# Minibinder design against a bacterial SnoaL-like domain-containing protein

Target sequence: MVHITGSKDCGNSPKNLFAQDVAIALETGEIPTGMLSDDVVWHGRATGLIEGIAAVRQTMAKRPAVQSLVIDHAISHGKAAMANGIATLTDGTIRRFSHVFDFTSAKGNCVATITSYFVNRRREE

Starting binder: HAARLAAALLEAFAFVLNFLARFDNDDAGPKNSTAKDRLEKIEFQKEFLKEFLKMLLEELEEEMRRLRRA

Folding the sequences together gives this model.
């Protein structure tokens, strides 16, 4: 069971809360239907360019399980959003992440593109 | 350890460049930027860069701590 601590900066903004939910889905691999567009494009140094929701789900299935997740910030303006945080994996690895993404529209209810930054370290070195 | 730090900085640089390029991609159409819209974009850029740099500094401090233990 994943322990999730949400960001304090989401306030009452539905778009900021949705940005947080996207980051949680990307880190846990449990992506609700409709959250990402069918034609979503995900770019990251480790993942390369990934096109389409099926490829995203397949990539997520390969990642190590997350034990806990902290979202430090989740913010949005217009069609742009970001969420930063830290994940502790079940093997003790600490994954620091930053996701920047665009919505399909200014409503901010579906993601069109994702760009991600990760750095991993071991906690008990 | 120097190789790990260099790789993290290179990836951080590439990530920031991708972020800045995305913001230069104006999807608002012609002449629909208001002063309020421009200020909101600037505030988003400032907040993102501030939080990303804080994250980077934390990772650098962790690497420096690891070097002192070695």
């Amino acid at each position: 069971m994943v322990h999730i601590t949400g960001s304090k900066d989401c306030g009452n903004s539905p778009k900021n809360l949705f940005a947080q939910d996207v980051a949680i889905a990307l880190e846990t691999g449990e992506i609700p239907t409709g959250m990402l567009s069918d034609d979503v494009v995900w770019h990251g140094r480790a993942t390369g360019l990934i096109e389409g929701i099926a490829a995203v789900r397949q990539t997520m299935a390969k990642r190590p399980a997350v034990q806990s997740l902290v979202i430090d910030h989740a913010i949005s303006h217009g069609k742009a959003a970001m969420a930063n945080g830290i994940a502790t994996l079940t093997d003790g690895t600490i994954r620091r992440f930053s996701h920047v993404f665009d919505f399909t529209s200014a409503k901010g209810n579906c993601v069109a593109t994702i760009t991600s930054y990760f750095v991993n370290r071991r906690r008990e070195e | 350890h120097a190789a790990r730090l260099a790789a993290a900085l290179l990836e951080a640089f590439a990530f920031v460049l991708n972020f800045l390029a995305r913001f230069d991609n104006d999807d608002a159409g012609p002449k629909n930027s208001t002063a309020k819209d421009r200020l909101e974009k600037i505030e988003f850029q400032k907040e993102f860069l501030k939080e990303f740099l804080k994250m980077l500094l934390e990772e650098l401090e962790e690497e420096m701590r690891r070097l002192r233990r070695a």

All structures and outcomes here came from computed predictions, and none was measured.

## Helix 1 and the C-terminal half of helix 2

The first design, E11L+E62K, underperformed the starting binder in silico. Binder E11 on helix 1 had rested against target R45 and Y117, and binder E62 on helix 2 against target R121. The variant could not be placed reliably, and neither substitution could be blamed alone. The starting binder remained the template, the best design so far and the basis for the next.

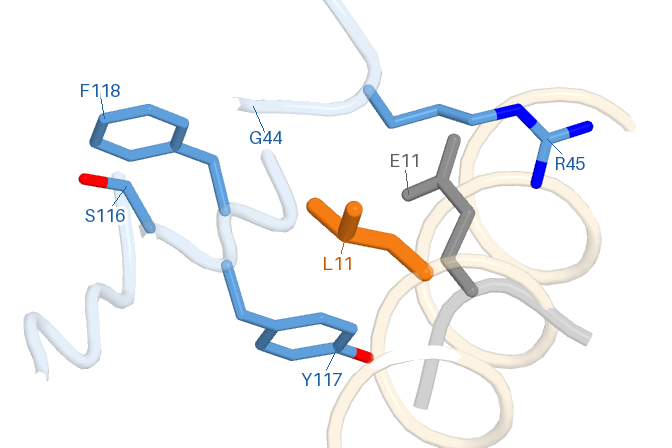
E11L overlaid on the earlier pose near target R45 and Y117, with the old side chain gray, the new one orange and target residues blue. Only one of the repeated predictions is pictured each time, with dashes for its possible hydrogen bonds; the discussion ignores those that don't recur across predictions.

R22A reduced predicted binding. Binder R22 on helix 1 had formed a salt bridge with target D102, hydrogen-bonded to target T115 and lain against target V100. Alanine offered neither the charge nor the reach, which probably explained why no dependable pose emerged.

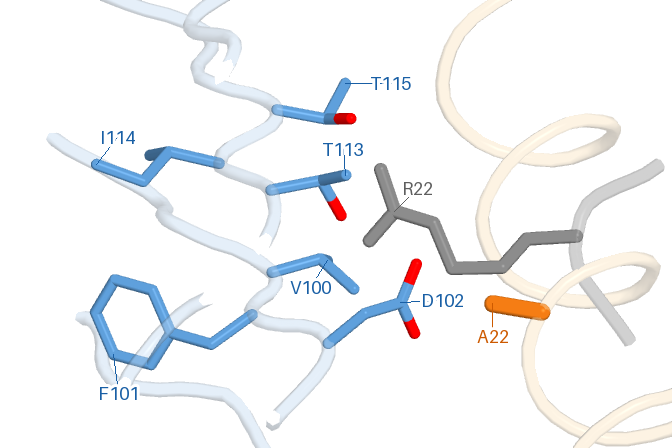
R22A beside target V100, D102 and T115.

With R22A+E51G, predicted affinity again fell. Besides the arginine, this design removed the helix 2 glutamate that had hydrogen-bonded to target H73. Glycine may also have loosened the helix, but the binding mode was uncertain, and R22A had already produced a loss alone.

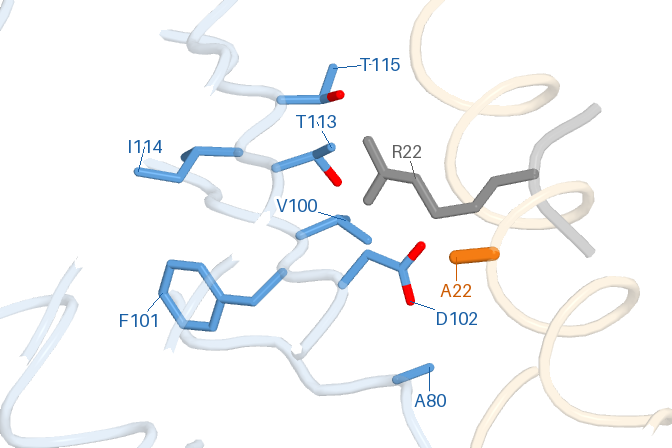
R22A in the double substitution, near target A80, V100, D102 and T115.

A12S+L56A+E62Y gave a predicted loss. Binder A12 and L56 had met target Y117 from different helices, while binder E62 had touched target R121. Disturbed nonpolar packing around the target tyrosine was a plausible cause, although the combined substitutions and an unreliable pose left this open.

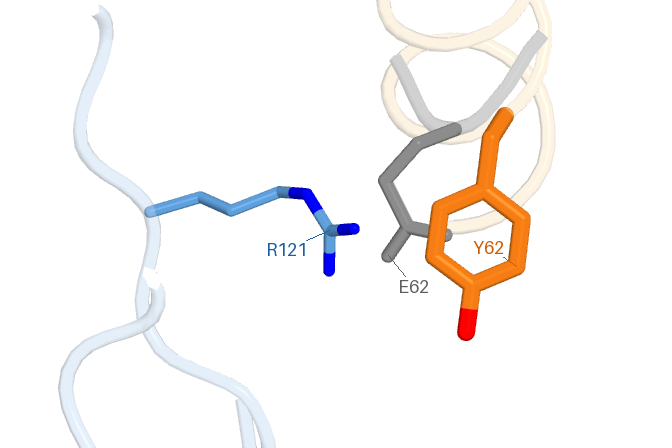
E62Y overlaid on the earlier pose beside target R121.

A12E alone also underperformed in silico. It put a longer, charged side chain where the binder's methyl group had met target Y117. No convincing complex was obtained, perhaps because glutamate was too large or too costly to shield from water there. The starting binder was still the template.

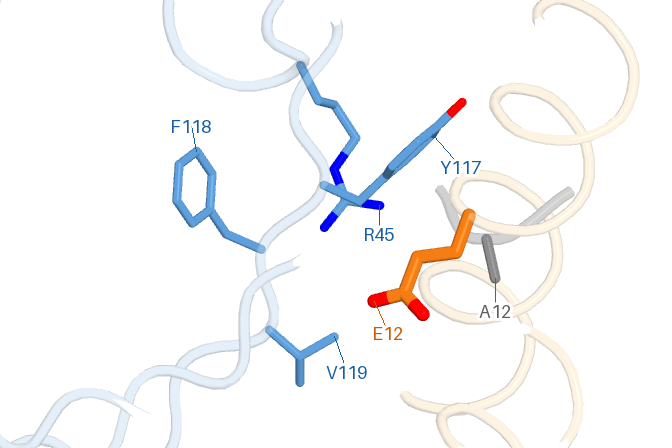
A12E among target R45, Y117, F118 and V119.

## The target's H73 patch and C-terminal end

E51I+E62K improved predicted binding and became the template. Binder I51 gave up the glutamate's hydrogen bond to target H73 but kept touching that residue and added contacts with target I75 and M82, a largely nonpolar patch suited to isoleucine. Binder K62 lay against target R121, close to the positive charges of both that residue and target R96. Elsewhere, binder F44 lost contact with target A81, and binder R66 no longer sat near the like charge of target R121. The new packing at position 51 seemed the likelier source of the gain, but it was not tested alone.

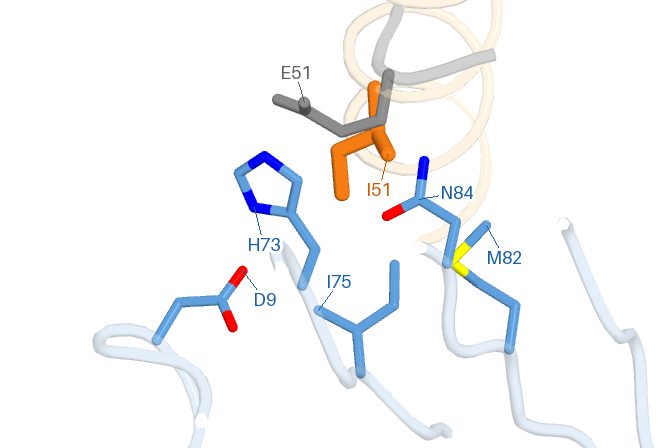
E51I with target H73, I75 and M82.

Predicted affinity fell steeply with A12Y+I51L, and the pair was dropped. The model gave no trustworthy placement. Tyrosine at binder position 12 may have crowded target Y117, in line with the earlier losses involving larger residues there. Leucine, branched differently from isoleucine, might also have fitted target H73, I75 and M82 less well.

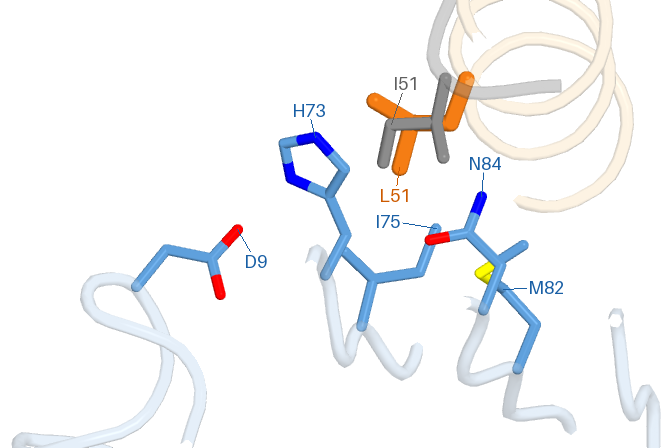
I51L facing target H73, I75 and M82.

R66E+L67M left predicted binding essentially unchanged and was not kept. Binder R66 had touched target E125, whereas E66 found no lasting partner, and neither leucine nor methionine at binder position 67 had one. This end of helix 2 appeared to contribute little.

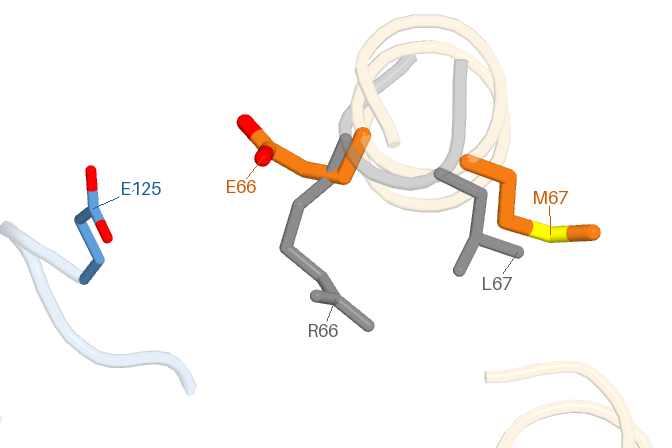
R66E+L67M near target E125.

## Helix 1 along the target's Y117 strand

A8I outperformed the template in silico and was carried forward. Binder position 8 kept its backbone hydrogen bond to target Y117, and the larger side chain now reached target V119. That added hydrophobic contact probably explained the gain. In the same model, binder K62 no longer sat near target R96, and binder R66 lost contact with target E125.

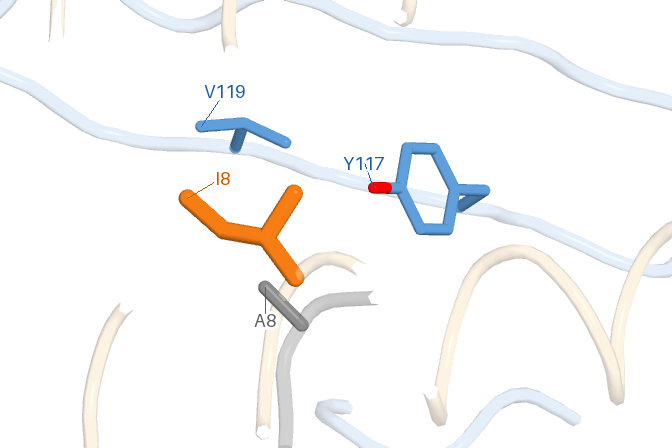
A8I beside target Y117 and V119.

E11D made no appreciable difference to predicted affinity, so the template kept E11. Aspartate preserved both the salt bridge to target R45 and the packing against target R45 and Y117, suggesting that either acid could serve.

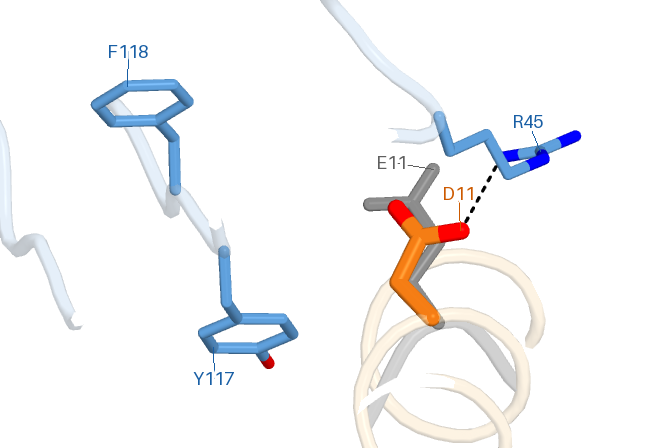
E11D with target R45, Y117 and F118.

## Around target H77 and Y117

K41L brought a large predicted loss and was discarded. Binder K41 on helix 2 had only grazed target H77, and leucine made no persistent contact. The pose shifted, however: binder F44 gained contact with target M82, while binder I8 lost its backbone hydrogen bond to target Y117, binder A12 left that same tyrosine, and binder N18 lost a hydrogen bond to target T115. The cost seemed to lie in this disturbance of helix 1, though the local contacts did not explain the shift.

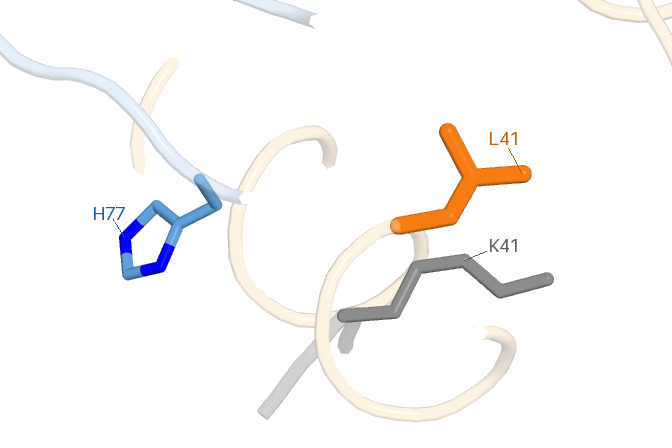
K41L next to target H77.

Predicted binding was sharply reduced by F44Y+M55E+E59Q, and the template stood. Binder F44 had nestled among target I75, S76, H77, A80 and A81. Binder M55 had lain against target R96 and Y117, and binder E59 had formed salt bridges with target R96 and R121. The design added a hydroxyl to a closely surrounded ring, made a nonpolar contact acidic and neutralized a paired charge. Any of these could have hurt, and there was no reliable structure to help separate them.

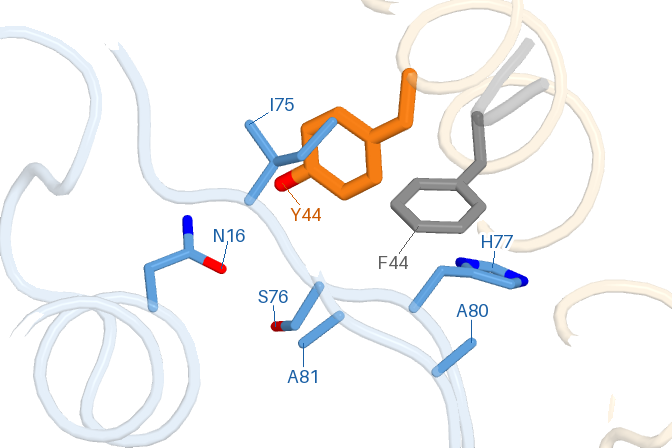
F44Y among target I75, S76, H77, A80 and A81.

Predicted affinity rose with A12G+E40D+K41R, which became the template. Binder R41 settled against target H77, which lysine had only brushed, while binder D40 stayed as marginal to that histidine as E40 had been. Binder G12 retained only a faint contact with target Y117, and binder N18 stopped packing against target T115. Arginine's flat guanidinium group may have suited the histidine ring, or glycine may have eased crowding, but no design separated these effects.

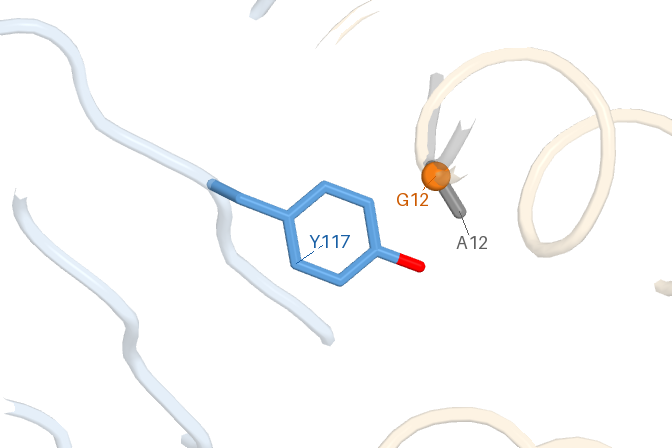
A12G beside target Y117.

I8E+R41F underperformed heavily in silico and was not adopted. Binder E8 kept the backbone hydrogen bond to target Y117 but traded packing against target V119 for a salt bridge with target R121. Binder F41 still touched target H77, and binder F23 and L56 picked up contacts with target A80 and Y117, respectively. These additions apparently did not make up for losing the nonpolar side chain at position 8, the positive charge at position 41, or both.

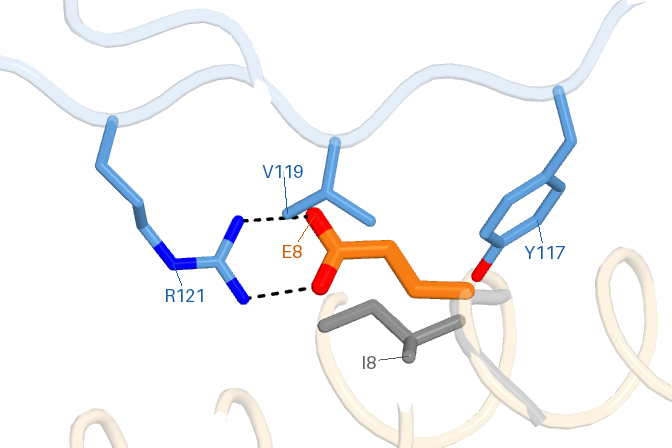
I8E with target Y117, V119 and R121.

## The charged edges of the interface

D26H produced a predicted loss, and the template kept D26. Neither residue at this helix 1 position made consistent contact with the target, so the contacts offered no explanation.

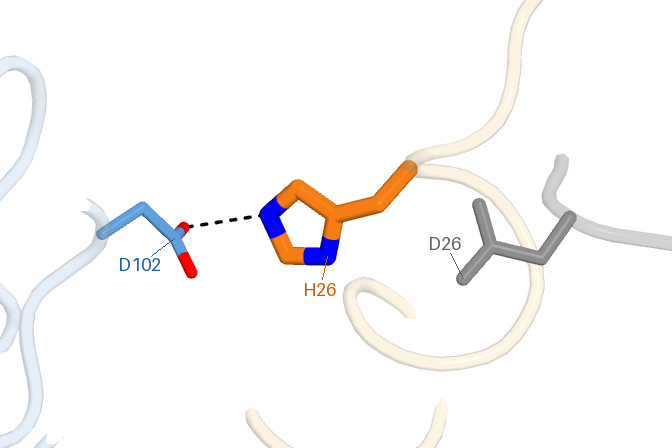
D26H near target D102, with the old binder overlaid on the new pose.

With K62D, predicted affinity fell a long way, so lysine stayed. Binder K62 had packed against target R121 despite the nearby positive charge of target R96, whereas aspartate scarcely reached R121. An acid might have seemed the natural partner for these arginines, but side-chain length appeared to matter more than charge.

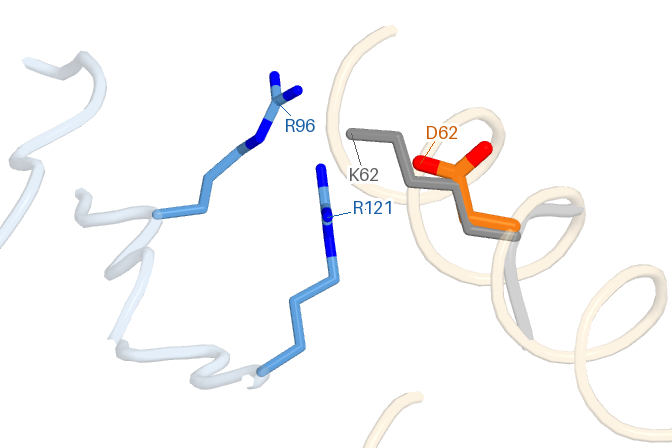
K62D near target R96 and R121.

E11D, tried again on the newer template, left predicted binding about the same and was not retained. As before, the shorter acid maintained the salt bridge with target R45 and the contact with target Y117.

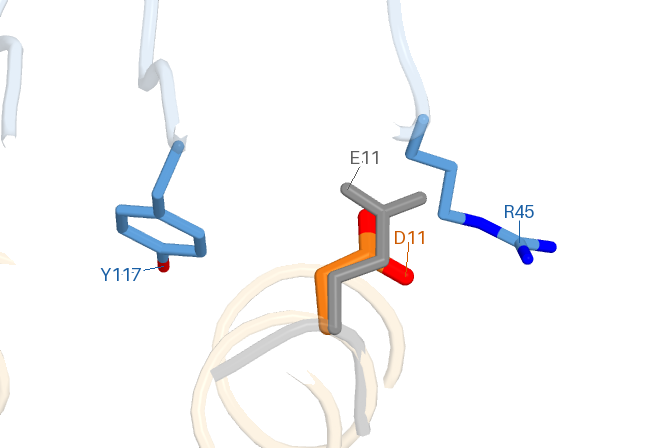
E11D beside target R45 and Y117.

## The whole interface

The best design overall carried A8I+A12G+E40D+K41R+E51I+E62K. It far outperformed the starting binder in silico, and its interface was modelled with confidence.

Final binder: HAARLAAILLEGFAFVLNFLARFDNDDAGPKNSTAKDRLDRIEFQKEFLKIFLKMLLEELEKEMRRLRRA

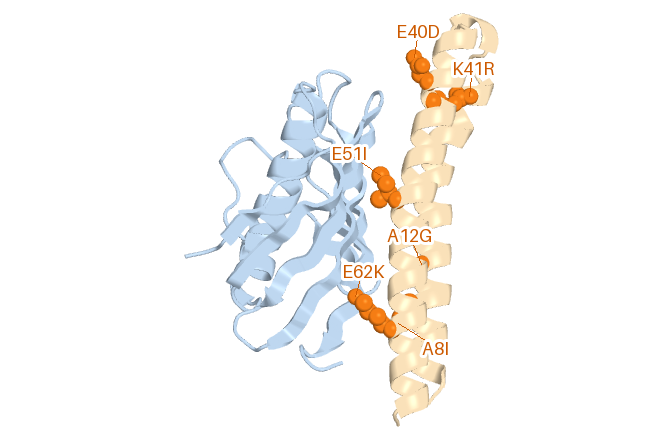
The final complex, with the target pale blue, the binder pale orange and side chains that differ from the start shown as orange spheres.

The predictions favored a nonpolar binder face laid across the target's strands. Binder F15, F19, F48 and F52 together covered target M82, S98, V100 and Y117, although these phenylalanines were never varied. Binder F44 occupied the site around target I75, H77 and A80, and binder M55 lay against target R96 and Y117. Isoleucine was favored at binder position 8, against target V119. It also appeared to suit position 51, against target H73, I75 and M82, though it arrived together with E62K.

Around this core, the favored binders had R22 paired with target D102, either acid at position 11 for target R45, and E58 and E59 for target R96, with E59 and E63 engaging target R121. They also had a long, basic side chain at position 41 beside target H77, and lysine at position 62 to reach target R121.

The predictions argued against bulky or charged residues at binder position 12, truncating R22, leucine at position 41, histidine at position 26 and aspartate at position 62. Less certainly, because the evidence came from combined substitutions, they also disfavored making binder I8, F44 or M55 more polar.